# Shaping a Nanobody Against an SRPBCC Domain Protein

A leucine on a hydrophobic loop of the target, touched by several nanobody side chains at once, is the landmark of this binding site. The target is an SRPBCC domain-containing protein from Chloroflexota.

Target sequence: MLREGASMKELRTEIEIQATPDKVWQVLTSLDKYPEWNPFIHHAVGKAKVGEKVDITFKSGSKEMTLHCTVVKVEPNKELRWKYHIALPILFSGEHSFIIEQVEGNKIRFIDREIFNGLLVSSQARDIDTNSKQGFEAMDKALKIQAELN

Starting nanobody: QVQLVESGGGLVQAGGSLRLSCAASGRTSSITTMAWFRQAPGKEREFVAAVRGPDRLFYADSVKGRFTISRDNAKNTVFLQMNSLKPEDTAVYYCAAEVVDYTGGKYEFEDYWGQGTQVTVSS

Predicted structure:
């Protein structure tokens, strides 16, 4: 018999992108174009506006899943954030931030960050540190390529 | 697709016991987690206890040692044995279930909720 308490975990990846904040923001917030470039989030349906719903379909390892997210922050050229839960409200939730920090006029640091909370988080820690991290890194690289195109 | 029916609520004196039941019907083979939540007047709904798969049990700190969740594997029924009840346990108790669907090559998760059963603990 296993007994588990609630826990919190952070996953954070970064990449430098040789593009303006506006260009990166445009790619990031064009949710309908995600199938064209994003190897992690294959589909995103909704609006990048606070309070709106965004349904994402993503690949984690060999599995494909749909999450029903609510947008909680939109700071143009700086941050997009959404949240979701997947296993009843207290069991597993995530809050995912896409952060753009300008380094120079044509160079930004992109931070891909998620805070996981809930009773199931500790049992998923290895999957987060492997499959989810690989997915974040793949998305970060693809965003870089897409944003650096003319 | 999944219906949840709670029973066993009622009025009980502090220190007493109640046993809640939740029977699931419909597409019950897809249920991965069954849980109890509660909502007291003027408060947000809060987690009480859950059972996931065959043997993973979870409890809120406020009920550990007093409440026991159990499952009848054959009937998709979950129980909440509530002992040493306190007035602060007074709430509507909701049964909830998570269903995992595999459709079109992808997994989707859905939550289902019962209508609730009132538990009142008098001093």
């Amino acid at each position: 018999m296993l007994r588990e308490g609630a826990s919190m975990k952070e996953l954070r990846t970064e990449i430098e992108i040789q593009a303006t904040p506006d260009k990166v923001w445009q790619v990031l917030t064009s949710l309908d174009k995600y199938p064209e470039w994003n190897p992690f989030i294959h589909h995103a349906v909704g609006k990048a506006k606070v309070g709106e719903k965004v349904d994402i379909t993503f690949k984690s390892g060999s599995k494909e899943m749909t999450l029903h997210c609510t947008v909680v922050k939109v700071e143009p050229n700086k941050e997009l954030r959404w949240k979701y839960h997947i296993a009843l409200p207290i069991l597993f939730s995530g809050e995912h931030s896409f952060i753009i920090e300008q380094v120079e006029g044509n160079k930004i640091r992109f931070i891909d960050r998620e805070i996981f909370n809930g009773l199931l988080v500790s049992s998923q820690a290895r999957d987060i540190d492997t499959n989810s991290k690989q997915g974040f890194e793949a998305m970060d690289k693809a965003l870089k390529i897409q944003a650096e195109l003319n | 697709q999944v219906q949840l029916v709670e029973s066993g609520g009622g009025l009980v004196q502090a220190g007493g016991s109640l046993r809640l039941s939740c029977a699931a019907s419909g597409r019950t083979s897809s249920i991965t987690t069954m849980a109890w939540f509660r909502q007291a007047p003027g408060k947000e709904r809060e987690f009480v206890a859950a059972v996931r798969g065959p043997d993973r049990l979870f409890y809120a700190d406020s009920v550990k040692g007093r409440f026991t969740i159990s499952r009848d594997n054959a009937k998709n029924t979950v129980f909440l044995q509530m002992n040493s009840l306190k007035p602060e346990d007074t709430a509507v108790y909701y049964c909830a279930a998570e269903v995992v669907d595999y459709t079109g090559g992808k997994y989707e998760f859905e939550d289902y909720w019962g209508q609730g059963t009132q538990v009142t603990v008098s001093s």

Every structure and outcome here is a model's prediction, with no laboratory measurement behind it. Numbering is sequential along each chain and follows no antibody scheme. All mutations are in the nanobody.

That leucine, target Leu88, initially meets the nanobody's Thr33, Ala96, Glu98 and Asp111. The nanobody's CDR3 also runs along the target strand from Lys63 to Thr66, while CDR2 reaches the target's Leu119, Leu120 and N-terminus.

## Around the Leu88 loop

The first candidate combines R56S, A96I, G105E and F109Y, and is predicted to diminish binding. Removing nanobody Arg56 forfeits a salt bridge to target Glu4. Ile96 adds bulk beside target Leu88, Glu105 brings a like charge near target Glu64, and Tyr109 adds a hydroxyl to a ring that lay against target Met65 and Ile86. The model cannot place this candidate reliably, so no single mutation can be blamed.

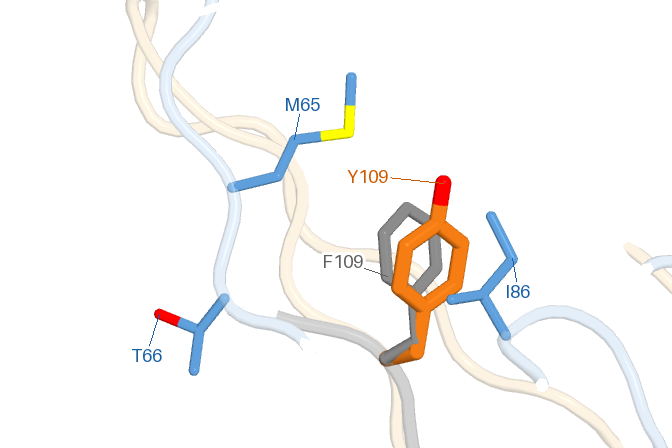
F109Y overlaid on the earlier pose, with the old side chain gray, the new one orange, and target Met65, Thr66 and Ile86 blue. Here and below, any dashes link polar atoms that lie close in one sampled model; a bond that most other predictions lack is treated as absent in the text.

T33V, also made in the starting design, is expected to reduce affinity sharply. Thr33 of CDR1 rests against target Leu88 and Leu91, and with valine no dependable complex emerges. Valine is similar in size and should suit leucine neighbors, so the contacts do not explain the loss.

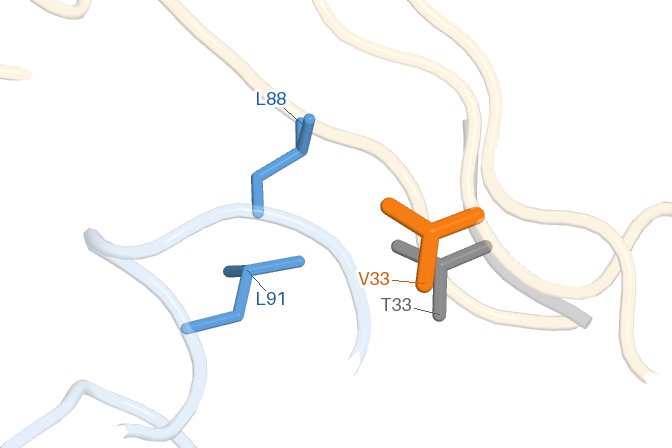
T33V beside target Leu88 and Leu91.

E98G is predicted to boost binding. Glu98 of CDR3 presses a charged side chain against the target's nonpolar Ala87 and Leu88, whereas glycine only grazes them. Elsewhere in CDR3, Phe109 now reaches target Leu67, Glu110 hydrogen-bonds to target His68, and Asp111 meets target His85. In exchange, nanobody Phe37 leaves target Pro89, and CDR2 loses a backbone hydrogen bond to target Leu2 and the salt bridge to target Glu4. Removing the glutamate plausibly lets CDR3 settle against the target's strands. This becomes the best design so far.

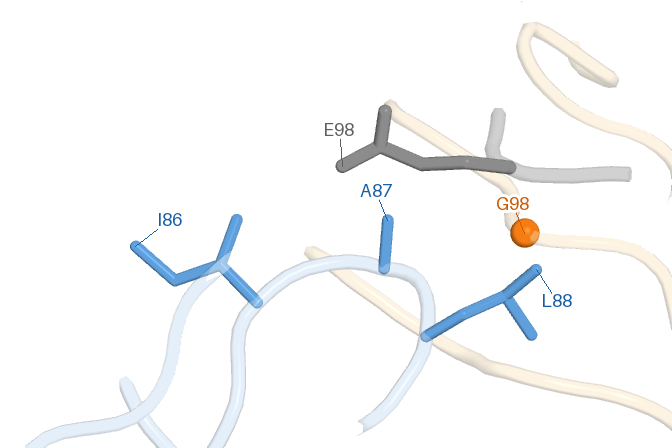
E98G beside target Ile86, Ala87 and Leu88.

## The strand at Glu64

Adding G105S makes the nanobody less likely to bind, by the model. Gly105 of CDR3 hardly reaches target Glu64, while serine forms a backbone hydrogen bond with it. However, nanobody Asp61 now lies close to target Glu4, and repulsion between these acids may outweigh the new bond. Glycine stays.

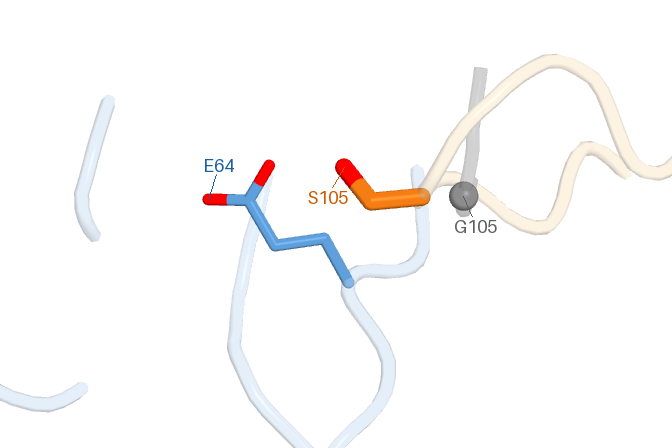
G105S beside target Glu64.

K106T leaves predicted binding about the same. Threonine keeps the lysine's contacts with target Glu64 and Met65 and adds a hydrogen bond to Glu64. Nanobody Glu108 also bonds to target His68, and nanobody Ala96 regains target Leu88. These gains may merely offset the loss of a positive charge beside a glutamate, and the mutation is not kept.

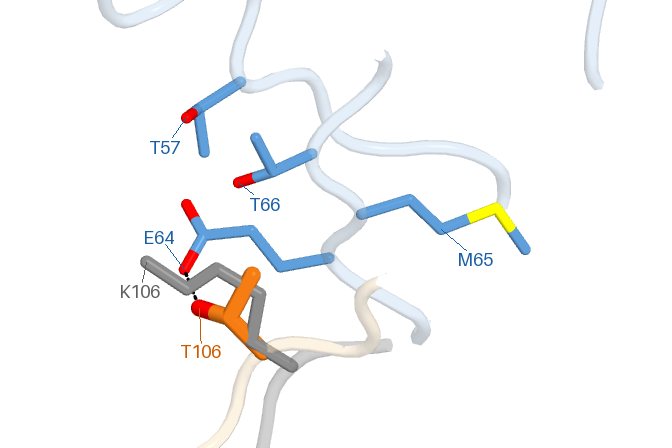
K106T with target Thr57, Glu64, Met65 and Thr66.

## The leucine-rich surface and neighboring strands

F58L is expected to reduce affinity. Phe58 of CDR2 touches both Leu2 and Leu119 of the target, but leucine retains only Leu119. The larger ring probably covers this surface more fully, and it is retained.

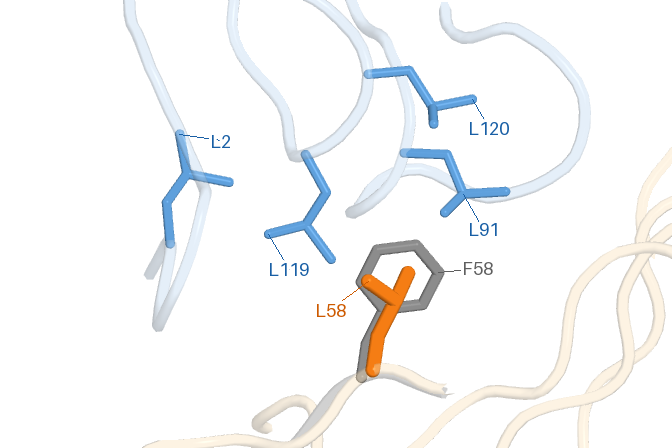
F58L among target Leu2, Leu91, Leu119 and Leu120.

T33V, now tried alongside Gly98, has little effect on predicted affinity and is set aside. Valine touches target Leu88 and Leu91 as threonine does, and nanobody Ala96 returns to Leu88. Only position 98 distinguishes this candidate from the earlier T33V, which suggests that the two nanobody positions influence each other around their shared leucine.

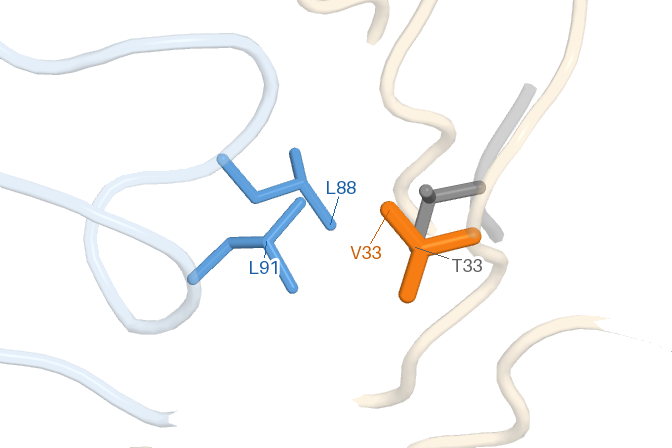
T33V with target Leu88 and Leu91.

G98V is predicted to diminish binding greatly. Glycine makes only glancing contact with target Ala87 and Leu88, and valine yields no reliable binding arrangement. Since a nonpolar group should suit these neighbors, the likelier difficulty is crowding or lost backbone flexibility.

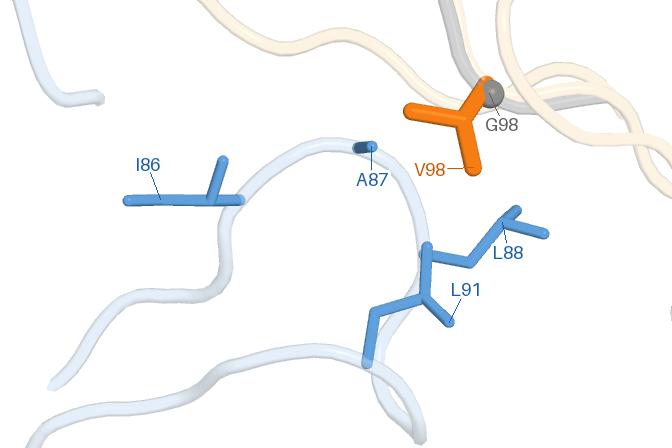
G98V overlaid on the earlier pose, near target Ile86, Ala87, Leu88 and Leu91.

With G105S, Y107F, F109I and D111S together, the nanobody is far less likely to bind, by the model. Its placement is uncertain, so only the old contacts offer clues. Nanobody Tyr107, lying along target Lys63 to Thr66, loses its hydroxyl. Position 109 gives up the ring that covers target Met65, Leu67 and Ile86, and position 111 loses the aspartate that hydrogen-bonds to target His85. G105S is unfavorable alone, but the others' shares cannot be separated.

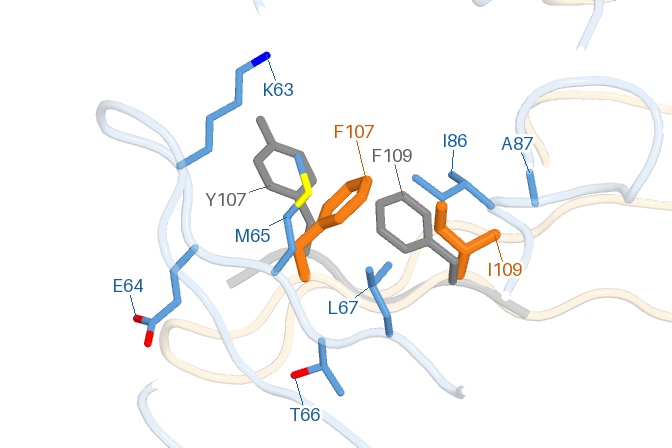
F109I and Y107F overlaid on the earlier pose, with target Lys63 to Leu67, Ile86 and Ala87.

G98N is expected to reduce affinity severely. Unlike glycine, asparagine sits firmly against target Ala87 and Leu88 and hydrogen-bonds to the backbone of target Ile86. Nanobody Ala96 and Asp111 also reach Leu88, and nanobody Phe58 meets target Leu120. These added contacts do not account for the loss. Glutamate, valine and asparagine all trail glycine despite their different chemistries, suggesting that the position needs space or flexibility. The best design so far still carries only E98G.

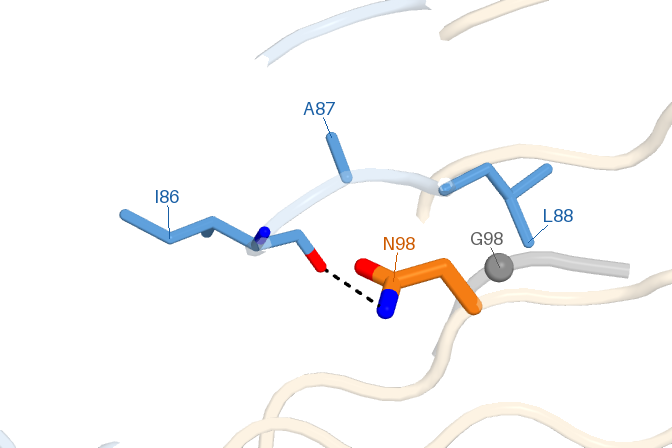
G98N beside target Ile86, Ala87 and Leu88.

## The patch at Leu120

R52L is expected to enhance affinity. Both arginine and leucine at this CDR2 position rest on target Leu120, so the partner is unchanged. Leucine probably offers it a better hydrophobic match, without a charged group that needs to stay hydrated. R52L joins E98G in the best design so far.

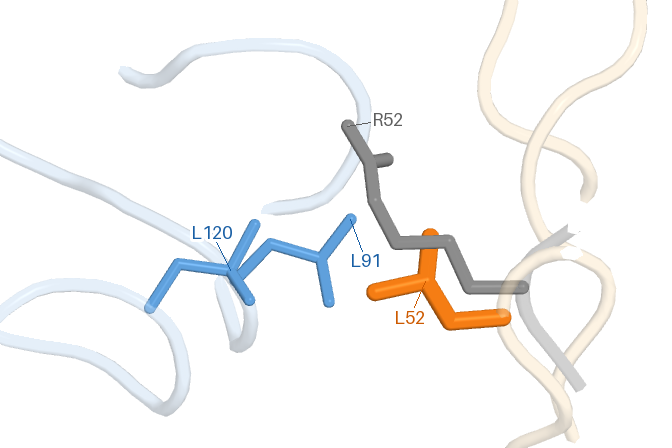
R52L near target Leu91 and Leu120.

## From the Lys63 strand to the Leu88 loop

The combination of A35V, L57W, Y107M and F109M is predicted to diminish binding substantially. It enlarges nanobody Ala35, at the fringe of target Leu88, and nanobody Leu57, which touches target Met1. It also replaces both CDR3 rings beside target Met65 with flexible methionines. Crowding or lost aromatic packing could be responsible, but there is no trustworthy modelled complex to decide between them.

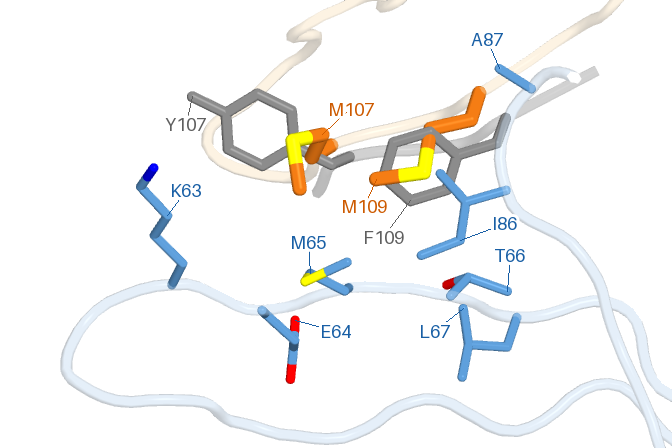
F109M and Y107M with target Lys63 to Leu67, Ile86 and Ala87.

A candidate carrying A35E, L57F, F58L and Y107H is much less likely to bind, by the model. Glu35 introduces charge near target Leu88, Phe57 alters the partner of target Met1, and Leu58 repeats a mutation that is unfavorable alone. His107 offers a smaller ring where tyrosine lay against target Lys63 and Met65. Any of these might contribute, as the model settles on no clear arrangement.

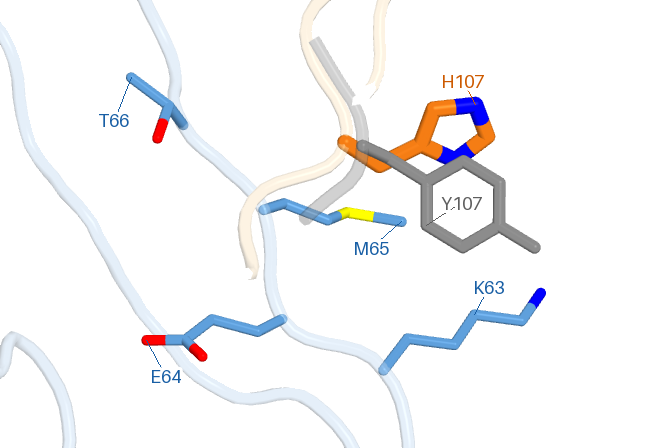
Y107H overlaid on the earlier pose, along target Lys63 to Thr66.

Together, T32I, T33V, K106S and E108R are predicted to boost binding. In CDR1, Ile32 reaches target Ala87 where threonine had no steady partner, and Val33 keeps target Leu88 and Leu91. In CDR3, Ser106 retains the lysine's contact with target Glu64, adds target Met65 and hydrogen-bonds to target Thr66. Nanobody Arg108 lies against that same threonine, which glutamate only brushed. Wider coverage of the loop and a closer fit to the strand may both help, though neither is tested alone. All four mutations are carried forward.

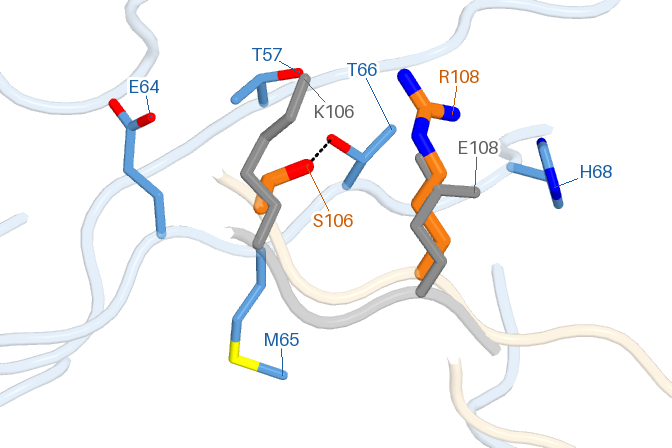
K106S and E108R with target Thr57, Glu64, Met65, Thr66 and His68.

Introducing A97T, G98L, Y107H and D111S is expected to reduce affinity greatly. Nanobody positions 97 and 98, which only skim target Leu88, both grow. The tyrosine against target Lys63 and the aspartate bonded to target His85 are also replaced, and no convincing complex results. Leu98 fits the pattern of side chains faring poorly there, although it cannot be singled out.

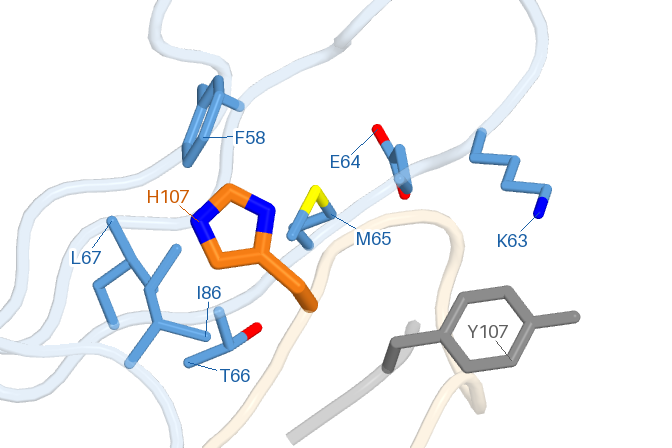
Y107H overlaid on the earlier pose, with target Phe58, Lys63 to Leu67 and Ile86.

## The whole interface

The best design overall carries T32I, T33V, R52L, E98G, K106S and E108R. The model places it confidently and finds it far more likely to bind than the starting nanobody.

Final nanobody: QVQLVESGGGLVQAGGSLRLSCAASGRTSSIIVMAWFRQAPGKEREFVAAVLGPDRLFYADSVKGRFTISRDNAKNTVFLQMNSLKPEDTAVYYCAAGVVDYTGGSYRFEDYWGQGTQVTVSS

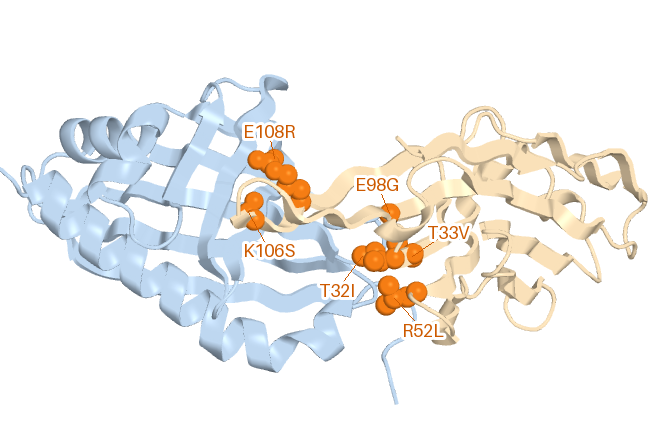
The final complex, with the target pale blue, the nanobody pale orange and the mutated side chains as orange spheres.

The predictions favor nonpolar side chains over the target's hydrophobic loops. Nanobody Ile32, Val33, Phe37, Phe47, Ala96 and Trp113 surround target Ala87 to Leu91, while nanobody Phe58 and Leu52 cover target Leu119 and Leu120. In single comparisons, phenylalanine is preferred to leucine at position 58, and leucine to arginine at position 52.

Along the strands, the favored CDR3 pairs the backbone of Tyr107 with target Glu64 and Thr66, and lays the Phe109 ring across target Met65, Leu67 and Ile86. Its polar Ser106, Glu110 and Asp111 hydrogen-bond to target Thr66, His68 and His85, respectively.

The clearest predicted preference is for glycine at nanobody position 98, where every side chain tried fares worse. The predictions also discourage serine at position 105 and replacement of Tyr107, Phe109 or Asp111, although those three are changed only in combinations.